# Editing a minibinder against a DUF1795 protein

The target is a DUF1795 domain-containing protein from an unclassified Pseudanabaena.

Target sequence: MKADNLQTYSYKSGLFELNIPEGWTPTDNSKTGEAIVLWFDPTKNALITVDIFNAPEGFDNNKMIELLKNFLKNTFGTKPGFFMEDPITQSDGSVQIVWGYLETIDGATDRIQGNSFIETVGNKVSLLTTGVLDQQFDNLREPMTRVINSYKVNASVPLP

Starting binder: ELSEFEIRLIKAFDIGIKLRKLSFLELEHGKPDNWSKENKEFAKKLIKELKEEGRDKQIEELFK

In silico complex, binder last:
Amino acid sequence: MKADNLQTYSYKSGLFELNIPEGWTPTDNSKTGEAIVLWFDPTKNALITVDIFNAPEGFDNNKMIELLKNFLKNTFGTKPGFFMEDPITQSDGSVQIVWGYLETIDGATDRIQGNSFIETVGNKVSLLTTGVLDQQFDNLREPMTRVINSYKVNASVPLP
Amino acid sequence: ELSEFEIRLIKAFDIGIKLRKLSFLELEHGKPDNWSKENKEFAKKLIKELKEEGRDKQIEELFK
């Protein structure tokens, strides 16, 4: 079915891959010691981000959950209507937080809904985020689920 | 070209990543007195950039 037009993105070094909707353009903002890639929806309604970095010493599951909570609060906590749902631990040990906020541009207020997933893979921490404008949420739910389910990190590959 | 929505979202992520990097200095290296010269300089750069974005209160919360 052409409705499933996802294509595999493979990070240059082989550190990670995931399936991305056709036509979404990557921007590689990686730095020494940290892989960062963003994908933008050509219709301007969504984005995907991947951020992979080394786990700090003594990094346990509680610190991983706190990192995600603090990251979202620091990133979006000053936005009107910001909320975070309780963390949901997945069967594979990754942790999901659903979040959202309101953005007002030129007098129009739109709601952004996001999903962020944190996991520790070997000595690396991976943070995968999808953000979608509310009016497109139902349309993008199924493709974003396939993106999330396709995401793989190869912890044996060094960071850039 | 990026929409205003995308520009603001990218900026927000950039700020969040900088705050996380600051928090990792304390998590990995303890109190600032114990930081290497390189880590102190890195922290000064991040703090300057974050203050330019009006994040003074969030910086203070990190170092409580």
């Amino acid at each position: 079915m052409k409705a499933d037009n996802l294509q595999t993105y493979s990070y240059k070094s082989g550190l990670f891959e995931l399936n991305i909707p056709e036509g979404w353009t990557p921007t590689d903002n990686s730095k020494t010691g940290e892989a960062i890639v963003l994908w933008f929806d050509p219709t301007k309604n969504a984005l995907i981000t991947v951020d992979i970095f080394n786990a700090p010493e003594g990094f346990d599951n509680n610190k991983m959950i706190e990192l995600l909570k603090n990251f979202l609060k620091n990133t979006f906590g000053t936005k009107p209507g910001f909320f975070m749902e309780d963390p949901i631990t997945q069967s594979d040990g990754s942790v999901q937080i659903v979040w959202g906020y309101l953005e007002t541009i030129d007098g129009a207020t739109d709601r952004i809904q996001g999903n962020s997933f944190i996991e520790t893979v070997g000595n690396k921490v991976s943070l995968l985020t999808t953000g979608v404008l509310d009016q497109q949420f139902d349309n993008l739910r199924e493709p974003m689920t396939r993106v999330i389910n396709s995401y793989k990190v190869n912890a044996s590959v060094p960071l850039p | 070209e990026l929409s205003e929505f995308e520009i603001r979202l990218i900026k927000a992520f950039d700020i969040g990543i900088k705050l996380r990097k600051l928090s990792f200095l304390e998590l990995e290296h303890g109190k600032p007195d114990n930081w290497s010269k390189e880590n102190k300089e890195f922290a000064k750069k991040l703090i300057k950039e974050l203050k330019e974005e009006g994040r003074d209160k969030q910086i203070e919360e990190l170092f409580k």

All structures and outcomes here come from computational predictions of the interface, not from measurements.

## Step 1: p.Glu1Leu, p.Lys21Tyr and p.Leu27Ala

Problem: Does the binder gain from leucine at its tip, plus tyrosine and alanine in helix 1?

Solution: The prediction is essentially unchanged, so the starting binder remains the parent sequence. Leu1 keeps a backbone hydrogen bond to target Lys44. Tyr21 trades a salt bridge with target Glu34 for a hydrogen bond and packing, while Ala27 loses target Pro56. Gains and losses may cancel.

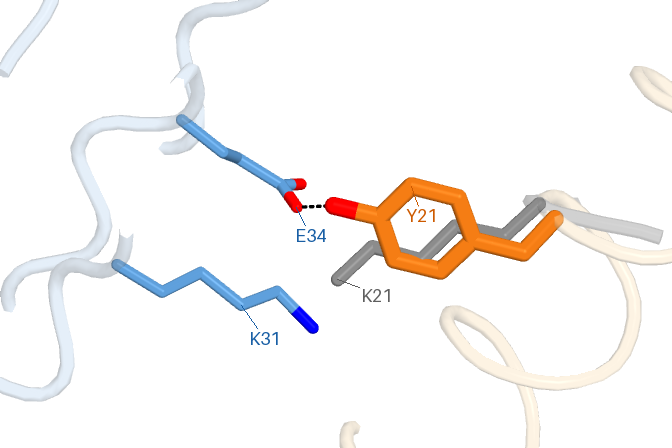
Binder p.Lys21Tyr beside target Lys31 and Glu34, with the old side chain gray, the new one orange and target residues blue. Dashes in these pictures mark polar contacts in a single prediction; the discussion ignores those that don't recur across predictions.

## Step 2: p.Ile17Thr and p.Glu28Arg

Problem: What do a smaller, polar residue and a charge reversal do to helix 1?

Solution: The design comes out far behind, with no reliable placement on the target. In the parent sequence, Ile17 grazes target Ile36 and Phe71, and Glu28 rests on target Pro56. Without trustworthy new contacts, the cause stays open.

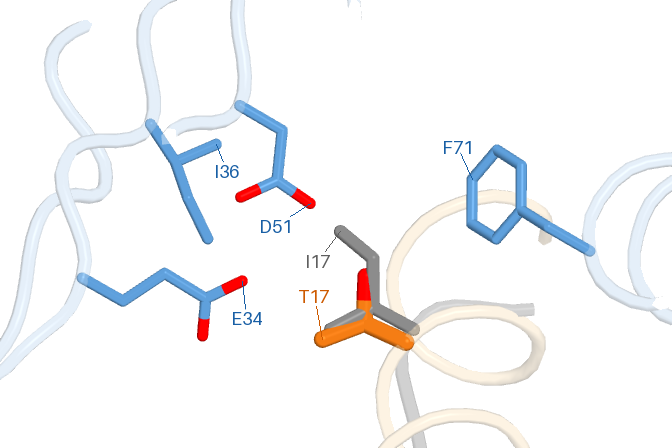
Binder p.Ile17Thr among target Glu34, Ile36, Asp51 and Phe71.

## Step 3: p.Glu28Thr

Problem: Can threonine replace glutamate late in helix 1?

Solution: This edit is predicted to impair binding. Thr28 still meets target Pro56, but distant contacts rearrange, with binder Leu2 leaving target Phe40. Threonine's branched side chain may suit the helix less well.

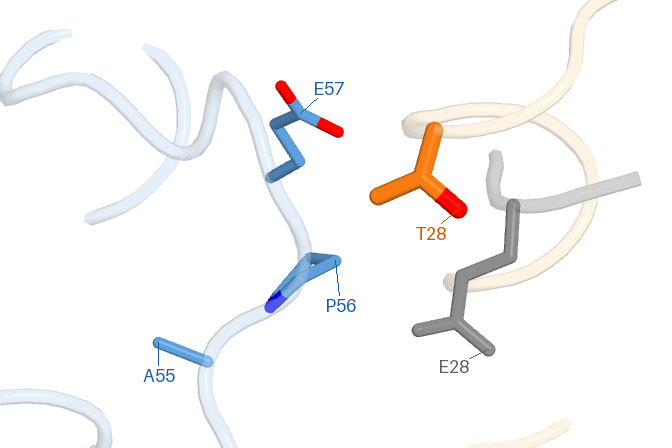
Binder p.Glu28Thr beside target Ala55, Pro56 and Glu57.

## Step 4: p.Glu1Phe, p.Leu2Lys and p.Arg20Glu

Problem: How does a rewritten opening loop fare alongside an acid in mid-helix?

Solution: It falls far behind, and the prediction cannot settle on a bound arrangement. Binder Arg20 normally forms salt bridges with target Glu34 and Asp51. Glutamate would probably repel both, though the loop edits may contribute.

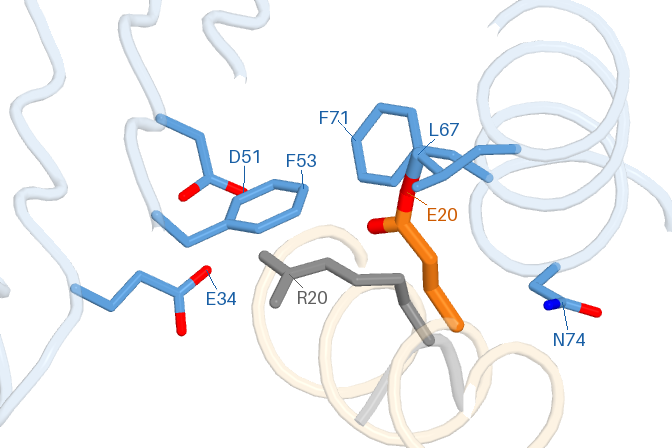
Binder p.Arg20Glu near target Glu34, Asp51 and Phe53.

## Step 5: p.Leu9Gln and p.Leu19Phe

Problem: What if one helix 1 leucine turns polar and another aromatic?

Solution: The pair is predicted to improve binding and joins the parent sequence. Gln9 keeps target Leu47, exchanges target Phe76 for Phe40, and adds a hydrogen bond to target Tyr101 that leucine's side chain cannot make. Phe19 lies against target Asn74, as leucine does. The new bond may help, but neither edit is tested alone.

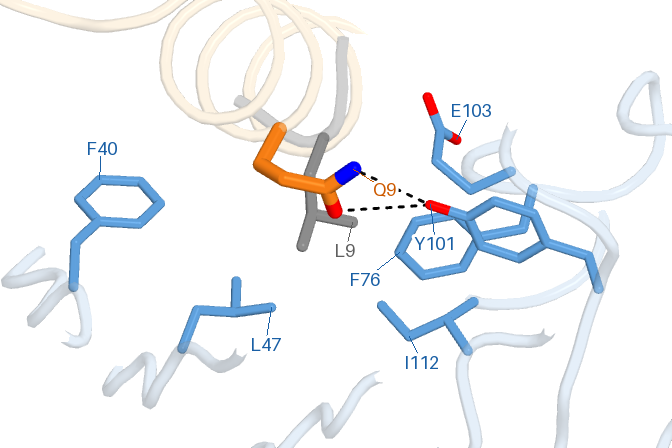
Binder p.Leu9Gln among target Phe40, Leu47, Phe76 and Tyr101.

## Step 6: p.Arg8Lys, p.Gly16Ala and p.Glu28Lys

Problem: Do two lysines and an added methyl group suit helix 1?

Solution: The prediction puts this design far behind. Lys8 preserves the salt bridge to target Glu103, while Lys28 nearly loses target Pro56. Ala16 presses on target Phe71 and Thr75, which glycine only brushes, and binder Phe13 shifts toward target Ile36 and Leu38. That suggests crowding.

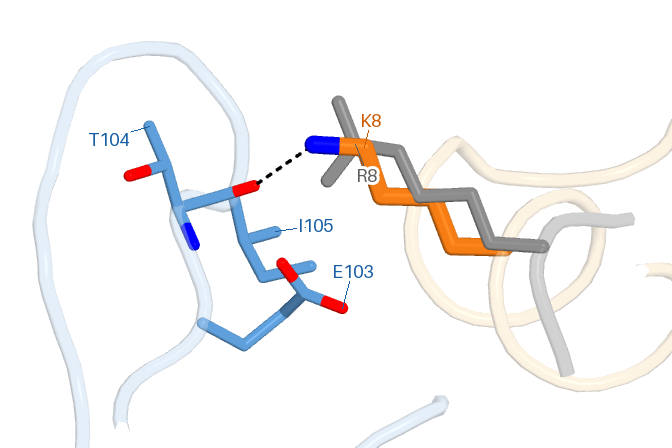
Binder p.Arg8Lys beside target Glu103, Thr104 and Ile105.

## Step 7: p.Glu6Leu and p.Leu27Arg

Problem: What happens when helix 1 loses a charge early and gains one late?

Solution: Predicted binding is greatly impaired. Leu6 still touches target Phe40 and Lys44 but loses the salt bridge to the latter. Arg27 gives up packing against target Pro56 and Lys63 and puts a positive charge near that lysine. Both edits plausibly worsen charge matching.

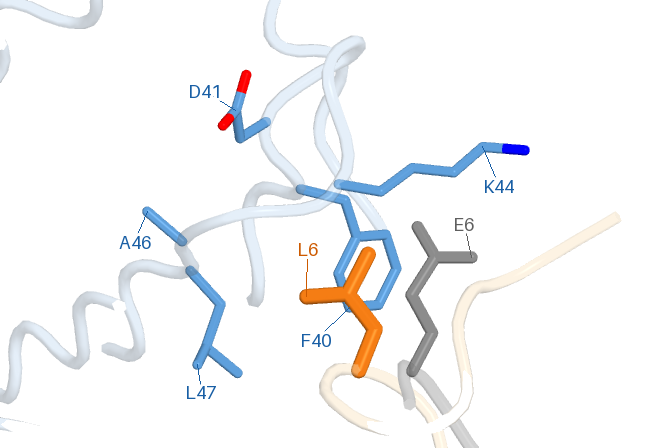
Binder p.Glu6Leu near target Phe40 and Lys44.

## Step 8: p.Glu4Arg, p.Gly16Tyr and p.Glu28Ser

Problem: How does helix 1 take a reversed charge, a new ring and a shorter side chain?

Solution: It comes out far behind in the prediction. Arg4 turns a like-charge pairing with target Asp106 into a salt bridge, and Tyr16 hydrogen-bonds to target Asp51. However, Ser28 scarcely reaches target Pro56, and binder Phe13 shifts again. New bonds apparently cannot offset a disturbed fit.

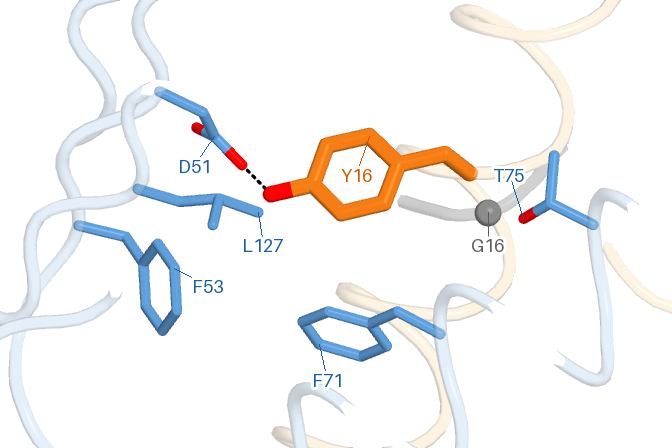
Binder p.Gly16Tyr among target Asp51, Phe71, Thr75 and Leu127.

## Step 9: p.Ile15Leu and p.Gly16Arg

Problem: What about leucine and arginine side by side in mid-helix?

Solution: Together they are predicted to impair binding severely. Position 15 stays marginal to the interface. Arg16 lies against target Phe71 and Thr75, while binder Phe13 leaves target Phe71, Phe76 and Thr129. Since even alanine accompanies a similar shift, limited room at position 16 is a likely explanation.

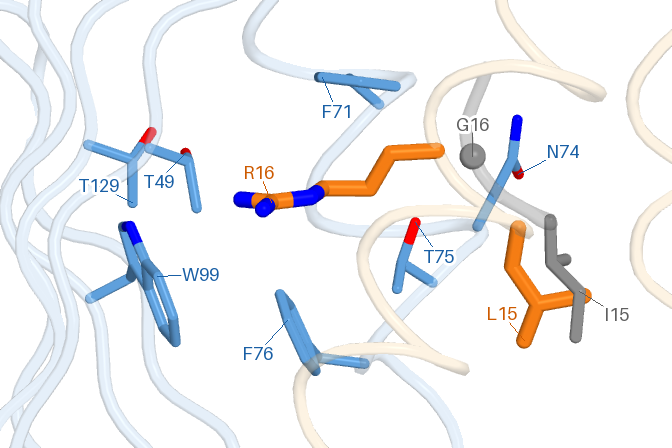
Binder p.Gly16Arg and p.Ile15Leu near target Phe71, Asn74 and Thr75.

## Step 10: p.Ala12Leu, p.Arg20Leu and p.Leu27Asp

Problem: Does helix 1 benefit from two new leucines and an aspartate?

Solution: The design trails far behind in the prediction. Leu12 adds contact with target Lys79, and Asp27 swaps its packing for a salt bridge to target Lys63. Leu20 retains target Phe53 but cannot pair with target Glu34 and Asp51, which may be the largest cost.

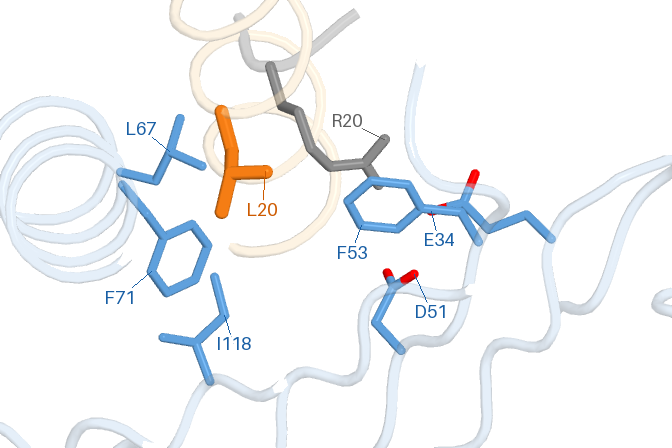
Binder p.Arg20Leu among target Glu34, Asp51, Phe53 and Phe71.

## Step 11: p.Lys21Tyr

Problem: What does the tyrosine from step 1 do alone?

Solution: It comes out ahead in the prediction and enters the parent sequence. The salt bridge to target Glu34 again becomes a hydrogen bond plus packing, and the rigid ring may offer a better surface than flexible lysine. The companion edits in step 1 could have masked this benefit, although the parent sequence also differs.

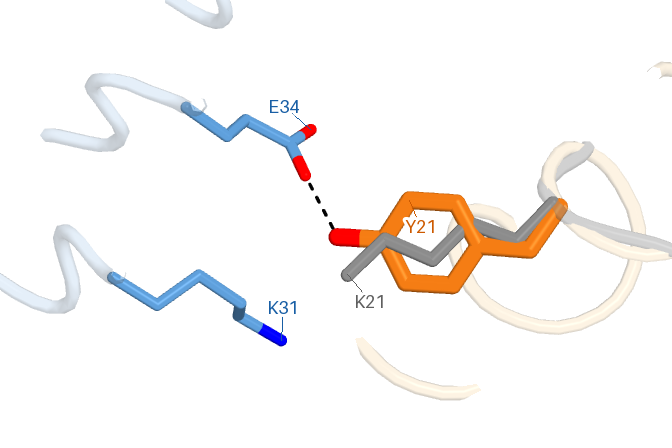
Binder p.Lys21Tyr beside target Lys31 and Glu34.

## Step 12: p.Arg55Ser

Problem: Can serine stand in for arginine on helix 3?

Solution: The swap is predicted to impair binding. Arg55 hydrogen-bonds to the backbone of target Asn74, whereas Ser55 makes no lasting contact, probably because it is too short.

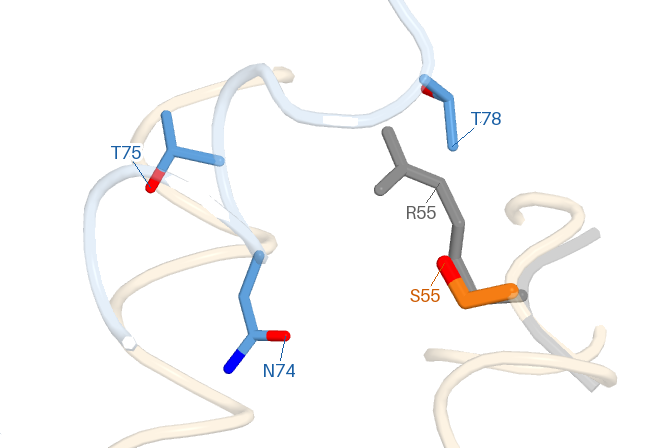
Binder p.Arg55Ser near target Asn74, Thr75 and Thr78.

## Step 13: p.Ile7Glu, p.Arg8Lys and p.Phe13Asn

Problem: What if two hydrophobic helix 1 residues turn polar while arginine becomes lysine?

Solution: The trio comes out ahead in the prediction and is carried forward. Position 7 stays off the interface. Lys8 keeps the bonds to target Glu103 and the Thr104 backbone, and adds packing against Glu103. Asn13 gives up extensive packing, including target Phe76 and Thr129, while binder Arg55 gains a hydrogen bond to the backbone of target Thr75.

The contacts do not fully explain this gain. It does suggest that lost Phe13 contacts alone cannot account for the setbacks involving position 16.

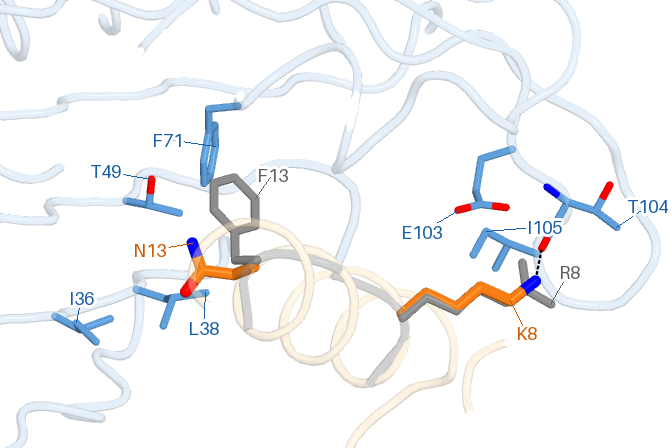
Binder p.Phe13Asn and p.Arg8Lys with target Ile36, Leu38, Phe71, Glu103 and Thr104.

## Step 14: p.Gln9Ile

Problem: Does it matter if position 9 turns hydrophobic again?

Solution: Predicted binding holds about level, so Gln9 stays. Ile9 keeps target Phe40 and Leu47 but drops the hydrogen bond to target Tyr101. That bond therefore looks dispensable here, a caution against crediting it for step 5.

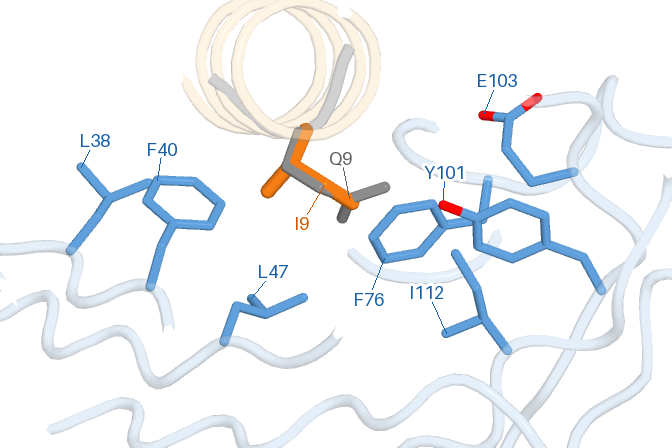
Binder p.Gln9Ile among target Phe40, Leu47 and Tyr101.

## Step 15: p.Asn13Leu and p.Arg55Ile

Problem: How do hydrophobic replacements in helices 1 and 3 fare?

Solution: They come out behind in the prediction. Leu13 firms up a faint contact with target Leu38, but Ile55 loses the hydrogen bonds to the backbone of target Asn74 and Thr75. Step 12 makes that loss the likelier cause.

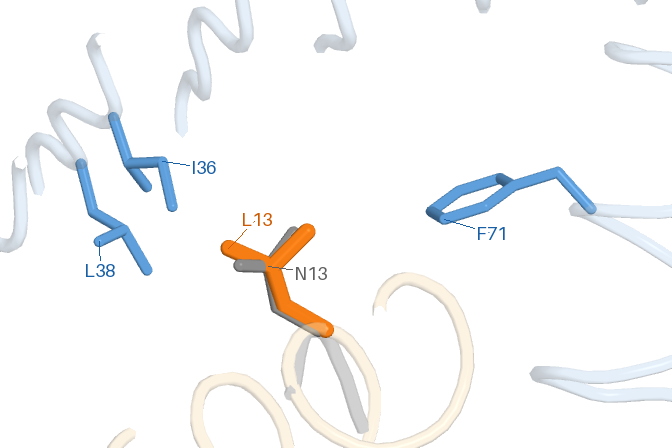
Binder p.Asn13Leu near target Ile36, Leu38 and Phe71.

## Step 16: p.Phe19Asp and p.Tyr21Met

Problem: Can aspartate and methionine replace two rings on helix 1?

Solution: These edits are predicted to impair binding sharply. Asp19 keeps contact with target Asn74 and adds a hydrogen bond, while Met21 loses tyrosine's hydrogen bond and only skims target Glu34. Removing either ring could be responsible.

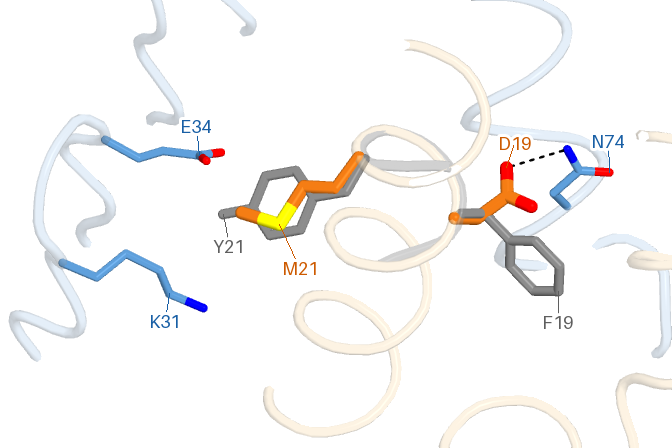
Binder p.Tyr21Met and p.Phe19Asp with target Lys31, Glu34 and Asn74.

## The resulting design

The best design is the one from step 13, far ahead of the start in the prediction. It carries p.Ile7Glu, p.Arg8Lys, p.Leu9Gln, p.Phe13Asn, p.Leu19Phe and p.Lys21Tyr.

Final binder: ELSEFEEKQIKANDIGIKFRYLSFLELEHGKPDNWSKENKEFAKKLIKELKEEGRDKQIEELFK

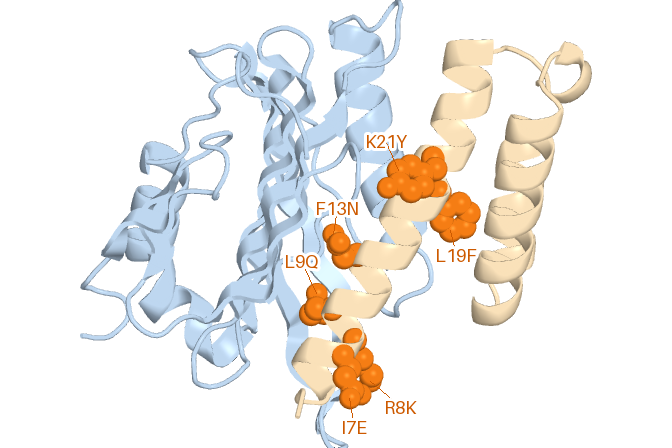
The final complex, with the target pale blue, the binder pale orange and side chains that differ from the start as orange spheres.

## What this target wants from a binder

The predictions favor a helix with well-matched charges: Arg20 at target Glu34 and Asp51, Glu6 at target Lys44, and lysine or arginine at position 8 for target Glu103. Single edits support Tyr21 against target Glu34, Glu28 over threonine, and the long Arg55 reaching the target backbone from helix 3.

Modelled packing comes from binder Phe5 and Ile10 around target Phe40, Phe19 on target Asn74, and Phe24 and Leu27 around target Pro56, although positions 5, 10 and 24 are never varied. Position 9 accepts glutamine or isoleucine, and position 13 need not be aromatic.

The predictions disfavor enlarging Gly16, removing the positive charge at position 20, or charging position 27. Those warnings come from combined edits, so each remains an inference.